The target is an ester cyclase from Streptomyces.

Target sequence: MSEQNVERNKRNFRRLQQEVIVGGDTSLVPELMGPQLRILRGGDDSFLLLGGRKVPEGRVITREQFIEMYRATVGAPAVHRRTIKEMHGEDDLVWARWTIEEEHDSDRYGVPPTGRILTIDEVAMVRFDDQGRMIEGWFMRDPVEILDQIGARVTVDPASAE

Starting nanobody, numbered sequentially along the chain: QVQLVESGGGLVQPGGRLRLSCAASGFTFSRYIMQWYRQSPGTERELVAAISPGGGRTDYGDSVKGRFTISRDNAKTTVYLEMNSLKPEDTATYYCSALNWDADYWGRGTQVTVSS

Here is the predicted structure of the unmutated complex.
Amino acid sequence: MSEQNVERNKRNFRRLQQEVIVGGDTSLVPELMGPQLRILRGGDDSFLLLGGRKVPEGRVITREQFIEMYRATVGAPAVHRRTIKEMHGEDDLVWARWTIEEEHDSDRYGVPPTGRILTIDEVAMVRFDDQGRMIEGWFMRDPVEILDQIGARVTVDPASAE
Amino acid sequence: QVQLVESGGGLVQPGGRLRLSCAASGFTFSRYIMQWYRQSPGTERELVAAISPGGGRTDYGDSVKGRFTISRDNAKTTVYLEMNSLKPEDTATYYCSALNWDADYWGRGTQVTVSS
Repeated sequence: MSEQNVERNKRNFRRLQQEVIVGGDTSLVPELMGPQLRILRGGDDSFLLLGGRKVPEGRVITREQFIEMYRATVGAPAVHRRTIKEMHGEDDLVWARWTIEEEHDSDRYGVPPTGRILTIDEVAMVRFDDQGRMIEGWFMRDPVEILDQIGARVTVDPASAE
Repeated sequence: QVQLVESGGGLVQPGGRLRLSCAASGFTFSRYIMQWYRQSPGTERELVAAISPGGGRTDYGDSVKGRFTISRDNAKTTVYLEMNSLKPEDTATYYCSALNWDADYWGRGTQVTVSS
């Protein structure tokens, strides 16, 4: 039974990636996402944000907020693909890594759109409820690889390291 | 650089009103959910209001529903919070927040104090 739950959760994560995020079928969100989703972000990219900071306990959004957020971005990039490279599950957790190929079509880290096709690595640990709906996700990207591809430069100032 | 700058906080008597503003820059504002959160000392941050990227959907916390109104002006890249019928329990630091699936931005906050 727990193996069937793990396989269901892995299948549902793949459906969320491919059918909802890539494919735009938001009618699946009530089946694939709990009423609320906790989002945690790994790493520290606060140095790229003026006045912003990561909240250690993460952020909770409703599935309705997710749909509205998604609608604001649907159809904007000419290219958007996600390729799962590995996915493993245990208990109520799924760990996955994937690549994203997408057009840089909007401001990102304060950099205006360049039209370049970005390749982005992302890793996550996601937690599912007993109905196979995602309720928590820890996500991590490398912002430096994104900055490099969009033509931004990160430099180290030794004076600030004192 | 991404910035969210809140303004319009202050001291107000119970039953009074305030209007908060949050000026945003460094990201494509019209693609983000904008939210207001608040936090009192010793408590967790609490969602006050949320507004969809296009402005067509608003959501409110139960304790402020009917008294607060969130709005946005995408041309001015600004989100607002109209606060009416203010109560002492509304005293908090109010934070502007921008969210989409790629990013989680927060402002530094503005203080609202409701006291007689």

The structures here are modelled rather than measured, so every effect on binding is a prediction.

## Candidate 1

T28N alters a CDR1 residue grazing target D107, P53G removes a CDR2 proline lying against target E68 and A72, and Y105F trims a CDR3 tyrosine resting on target L49. Together they are predicted to be unfavorable for binding, so the starting design stays. No reliable pose emerges, though glycine may loosen CDR2.

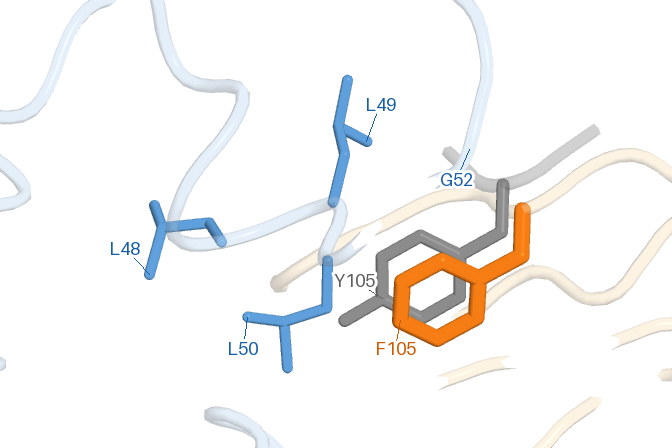
Y105F, old side chain gray and new orange, with target L48, L49, L50 and G52 in blue. Each close-up shows one of several predicted models, with close polar atoms joined by dashes; the text follows the consensus of the predictions, so the two can differ.

## Candidate 2

In CDR1, G26Q changes a glycine skimming target G110, and I33S an isoleucine against target Q65 and M69. In CDR3, D104V replaces an aspartate salt-bridged to target R59. The combination hurts predicted binding and is dropped. The pose is uncertain, but losing either the charge pair or the nonpolar packing could be responsible.

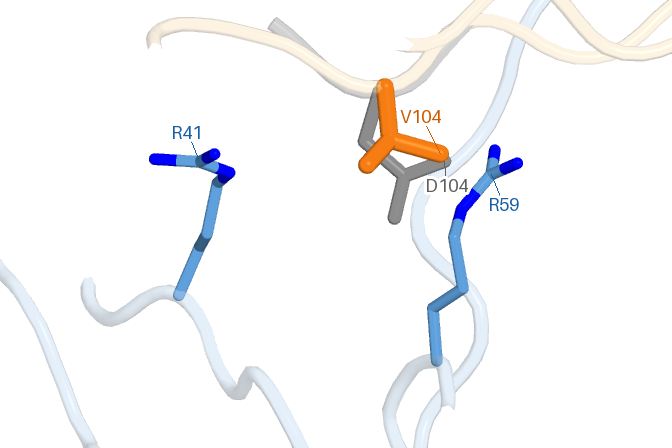
D104V laid onto the earlier pose, with target R41 and R59.

## Candidate 3

I33L reshapes the side chain against target Q65 and M69, while P53Q replaces the proline on target E68 and A72. Computed binding shows essentially no difference, and neither is kept. Binder L33 retains only target Q65, Q53 hydrogen-bonds to the target's E68 backbone while still touching A72, and binder W101 gains target T73. These small changes probably cancel.

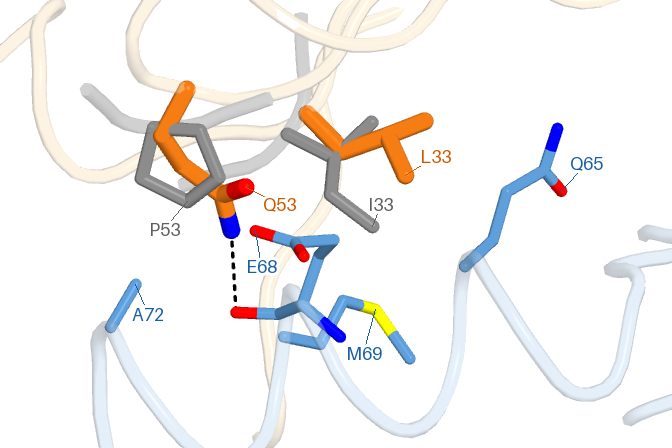
P53Q and I33L with target Q65, E68, M69 and A72.

## Candidate 4

A50S adds a hydroxyl where CDR2 brushes target Q65, and D104S removes the carboxylate paired with target R59. The prediction is a regression from the best design so far. There is no trustworthy pose, but serine is short and neutral, so the missing salt bridge is a reasonable suspect.

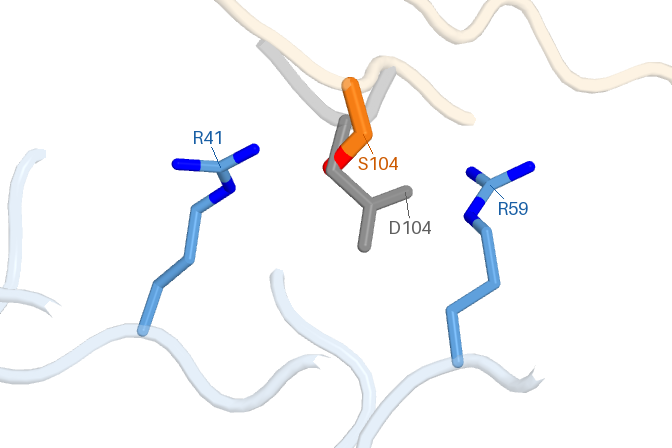
D104S laid onto the earlier pose, with target R41 and R59.

## Candidate 5

Within CDR1, F27P replaces a ring just reaching target D107, and R31Y an arginine that lies on target T73 and hydrogen-bonds to target S106. This variant is predicted to bind worse and is dropped. Its placement is unresolved; proline may distort the loop, or tyrosine may fail to reproduce arginine's flexible reach.

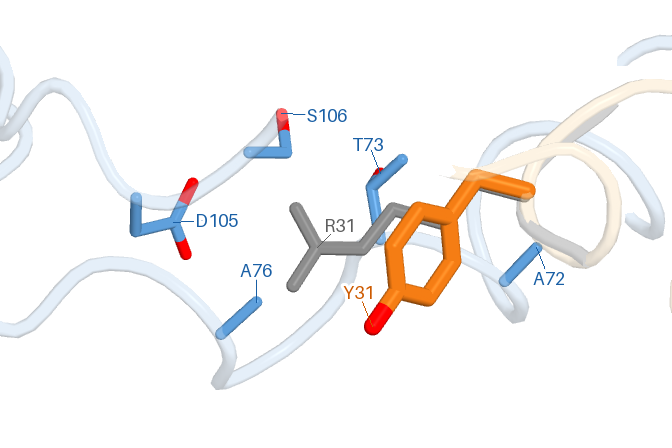
R31Y laid onto the earlier pose, with target T73, D105 and S106.

## Candidate 6

I33L returns at the contact with target Q65 and M69, now with W101N in CDR3. The tryptophan touches target I21, M69 and Y70, and its backbone hydrogen-bonds to target R41. The pair is predicted to be favorable for binding and becomes the best design so far.

Binder N101 sits against target Y70 and hydrogen-bonds to it, while L33 keeps target Q65. Since I33L brings no net gain alongside P53Q, the small polar residue at 101 seems the likelier contributor, although neither substitution is tested alone.

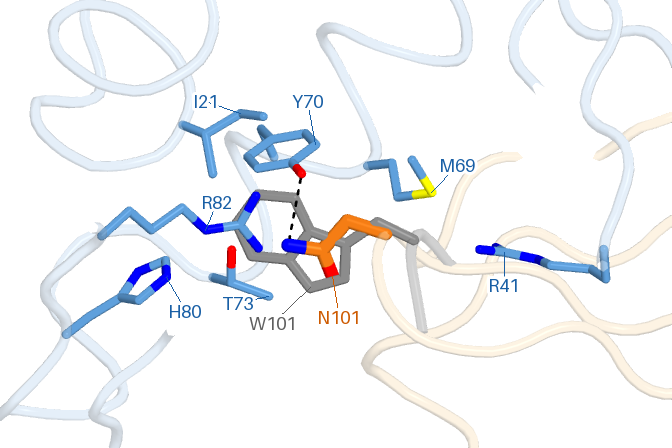
W101N with target I21, R41, M69 and Y70.

## Candidate 7

F27I changes the light contact with target D107, and D59F replaces a CDR2 aspartate now hydrogen-bonded to target Q65. The change hurts predicted binding badly and is discarded. No dependable pose remains. Phenylalanine cannot accept the glutamine's hydrogen bond, which may explain part of the loss.

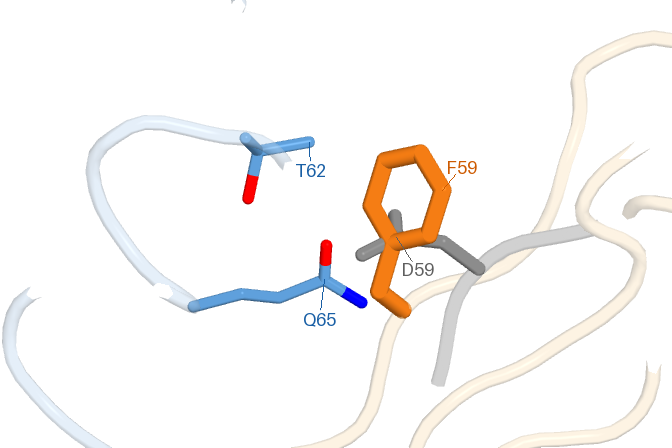
D59F with target T62 and Q65.

## Candidate 8

R31G removes an arginine engaging target T73, S106 and, through a salt bridge, D105. L99F enlarges a CDR3 leucine against target I39, R59, I61 and M69, and N101W replaces the asparagine bonded to target Y70. The computed consequence is a loss, so none is kept.

Binder G31 makes no lasting contact, F99 misses target I61, and W101 leaves target Y70 for I39, F66 and M69. The lost polar interactions may outweigh additions such as binder T28's backbone bond to target D107.

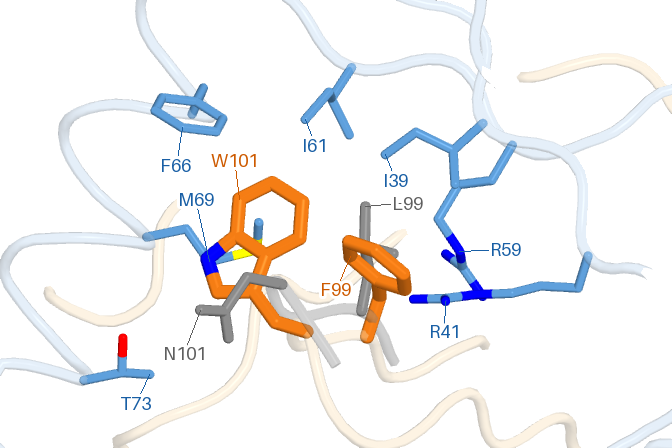
N101W and L99F with target I39, R59, I61, F66 and M69.

## Candidate 9

N100R changes a CDR3 residue that touches target M69 and bonds through its backbone to target R41. D104Q neutralizes the aspartate now bridging target R41 and R59. Predicted binding regresses sharply from the best design so far. The pose is unreliable, but adding positive charge and removing negative charge beside these arginines plausibly creates repulsion.

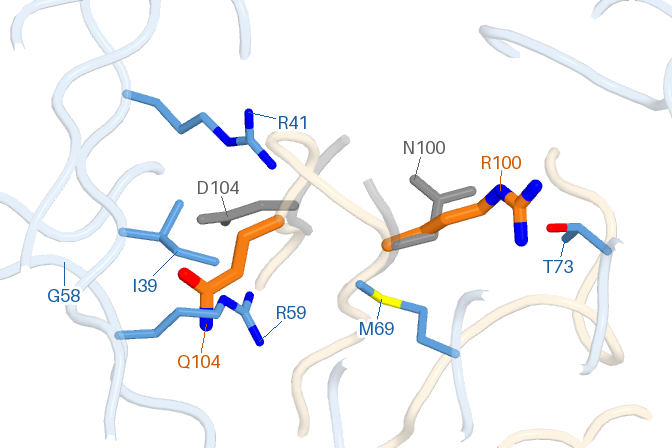
N100R and D104Q laid onto the earlier pose, with target R41, R59 and M69.

## Candidate 10

R31G again strips the side chain contacting target T73, D105 and S106, while D104E lengthens the acid paired with target R41 and R59. This variant is dropped, with far worse predicted binding. No convincing pose is found. Glutamate preserves the charge, so aspartate's shorter reach may matter, though losing binder R31 confounds that reading.

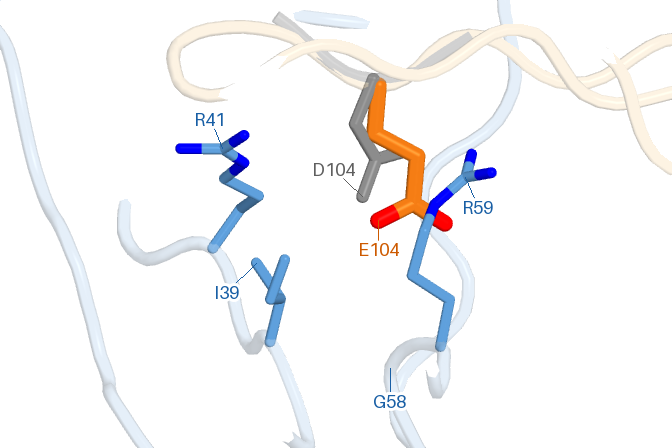
D104E laid onto the earlier pose, with target R41 and R59.

## Candidate 11

R31Y replaces that same arginine at target T73, D105 and S106, and A98W enlarges a CDR3 alanine whose backbone bonds to target R59. The pair is predicted to be strongly unfavorable and is set aside. The model cannot place it securely; a lost salt bridge and crowding at the base of CDR3 are both plausible causes.

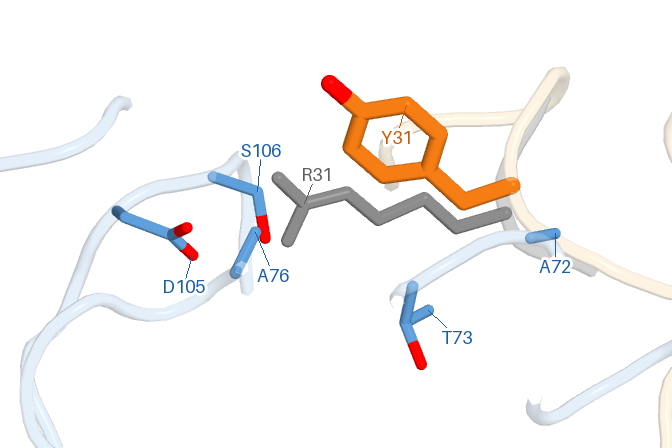
R31Y laid onto the earlier pose, with target T73, D105 and S106.

## Candidate 12

F27W enlarges the ring grazing target D107. D102L removes a CDR3 acid that pairs with target R108 and R141 but lies near the like-charged target E102. The change is about neutral for predicted binding and is not adopted.

Binder W27 remains peripheral, while L102 leans on target R108 and bonds to it through the backbone. That contact and relief from repulsion may offset the lost salt bridges.

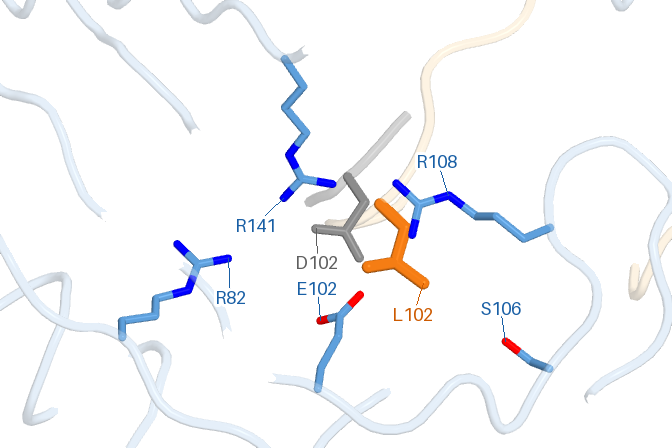
D102L with target E102, R108 and R141.

## Candidate 13

S52T adds a methyl where CDR2 meets target E68, and L99F revisits the leucine against target I39, R59, I61 and M69. The result is a predicted gain, and both are carried forward.

Each new residue keeps its predecessor's partners, while binder D102 loses its bridge to target R141, so the contacts alone do not explain the improvement. The larger side chains may fill space better, though L99F's presence in candidate 8 shows that it does not guarantee a gain.

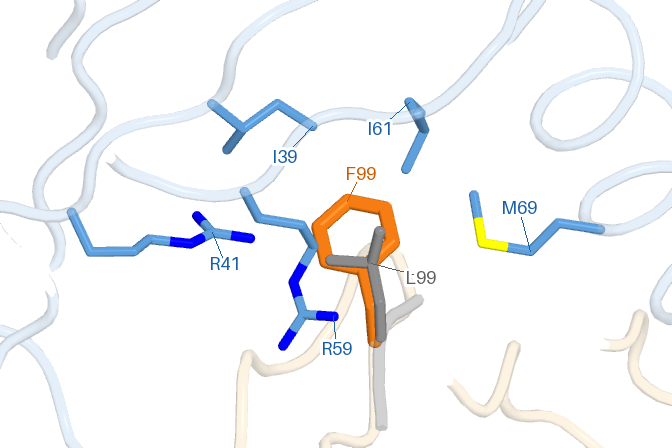
L99F with target I39, R59, I61 and M69.

## Candidate 14

F27I replaces the ring brushing target D107, G55N changes a CDR2 glycine with no steady contact, and D102T removes the acid bridging target R108 near target E102. The prediction is an improvement on the best design so far, and all three stay.

Binder I27 now rests on target D107, which also hydrogen-bonds with binder T28 and Y32. N55 hydrogen-bonds to target E68, and T102 touches target R108 without the nearby charge conflict. Any of these could contribute, and F27I's acceptance here points toward D59F as candidate 7's problem.

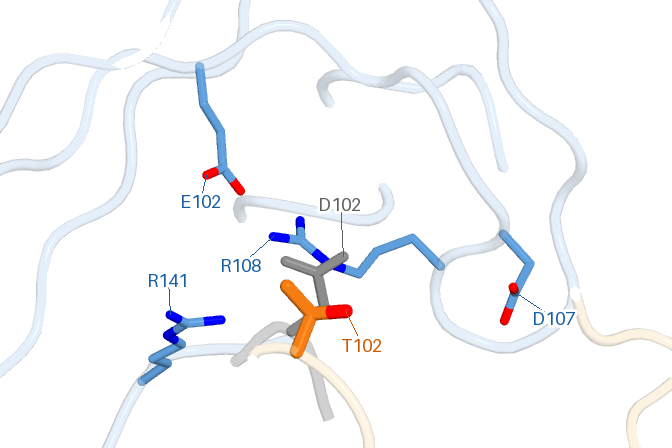
D102T with target E102, D107, R108 and R141.

## Candidate 15

G26T changes a glycine skimming target D107 and G110, and T102D restores the acid where threonine touches target R108. This variant brings no clear predicted gain or loss and is not kept.

Binder T26 hydrogen-bonds to target D107 and D102 regains its bridge to target R108, but binder Y32 loses its bond to target D107. The polar interactions appear to be traded with little net benefit.

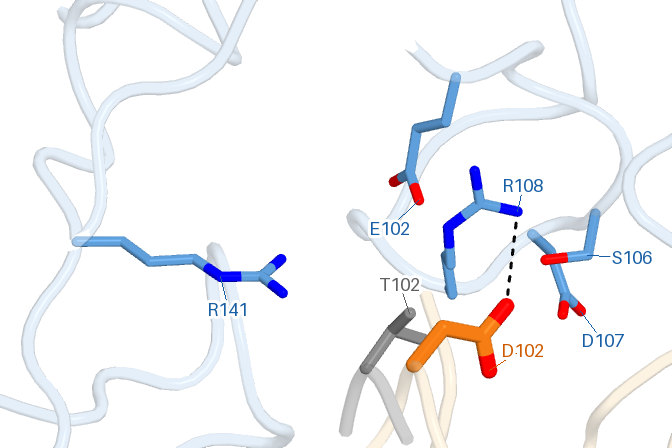
T102D with target E102, D107, R108 and R141.

## The final design

Candidate 14 is the best overall, carrying F27I, I33L, S52T, G55N, L99F, W101N and D102T. It is predicted to bind far better than the starting nanobody, with a confidently modelled interface.

Final sequence: QVQLVESGGGLVQPGGRLRLSCAASGITFSRYLMQWYRQSPGTERELVAAITPGNGRTDYGDSVKGRFTISRDNAKTTVYLEMNSLKPEDTATYYCSAFNNTADYWGRGTQVTVSS

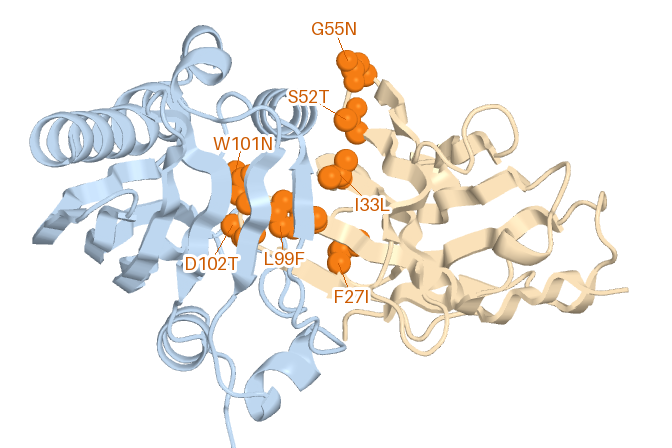
The final complex, target pale blue and binder pale orange, with side chains that differ from the start as orange spheres.

## What this target wants

The predictions favor a binder organized around target R59, which receives a salt bridge from D104, hydrogen bonds from Q35 and S97, and packing from F99 and W106. Nonpolar side chains at binder positions 33 and 99 cover the neighboring surface around target M69.

Around that center, they favor polar partners: binder R31 for target D105, T28 and Y32 for target D107, N55 for target E68, and D59 for target Q65. Isoleucine suits binder position 27 and threonine position 52. Small polar residues suit 101 and 102, although N101 shows no steady contact in the final model and 102 also tolerates leucine or aspartate.

The predictions argue against replacing binder D104 or R31, since every candidate that does so fares worse, even with glutamate at 104. Bulky aromatics at binder 59 or 98 and arginine at 100 also look best avoided, with the caution that each is seen only alongside another substitution.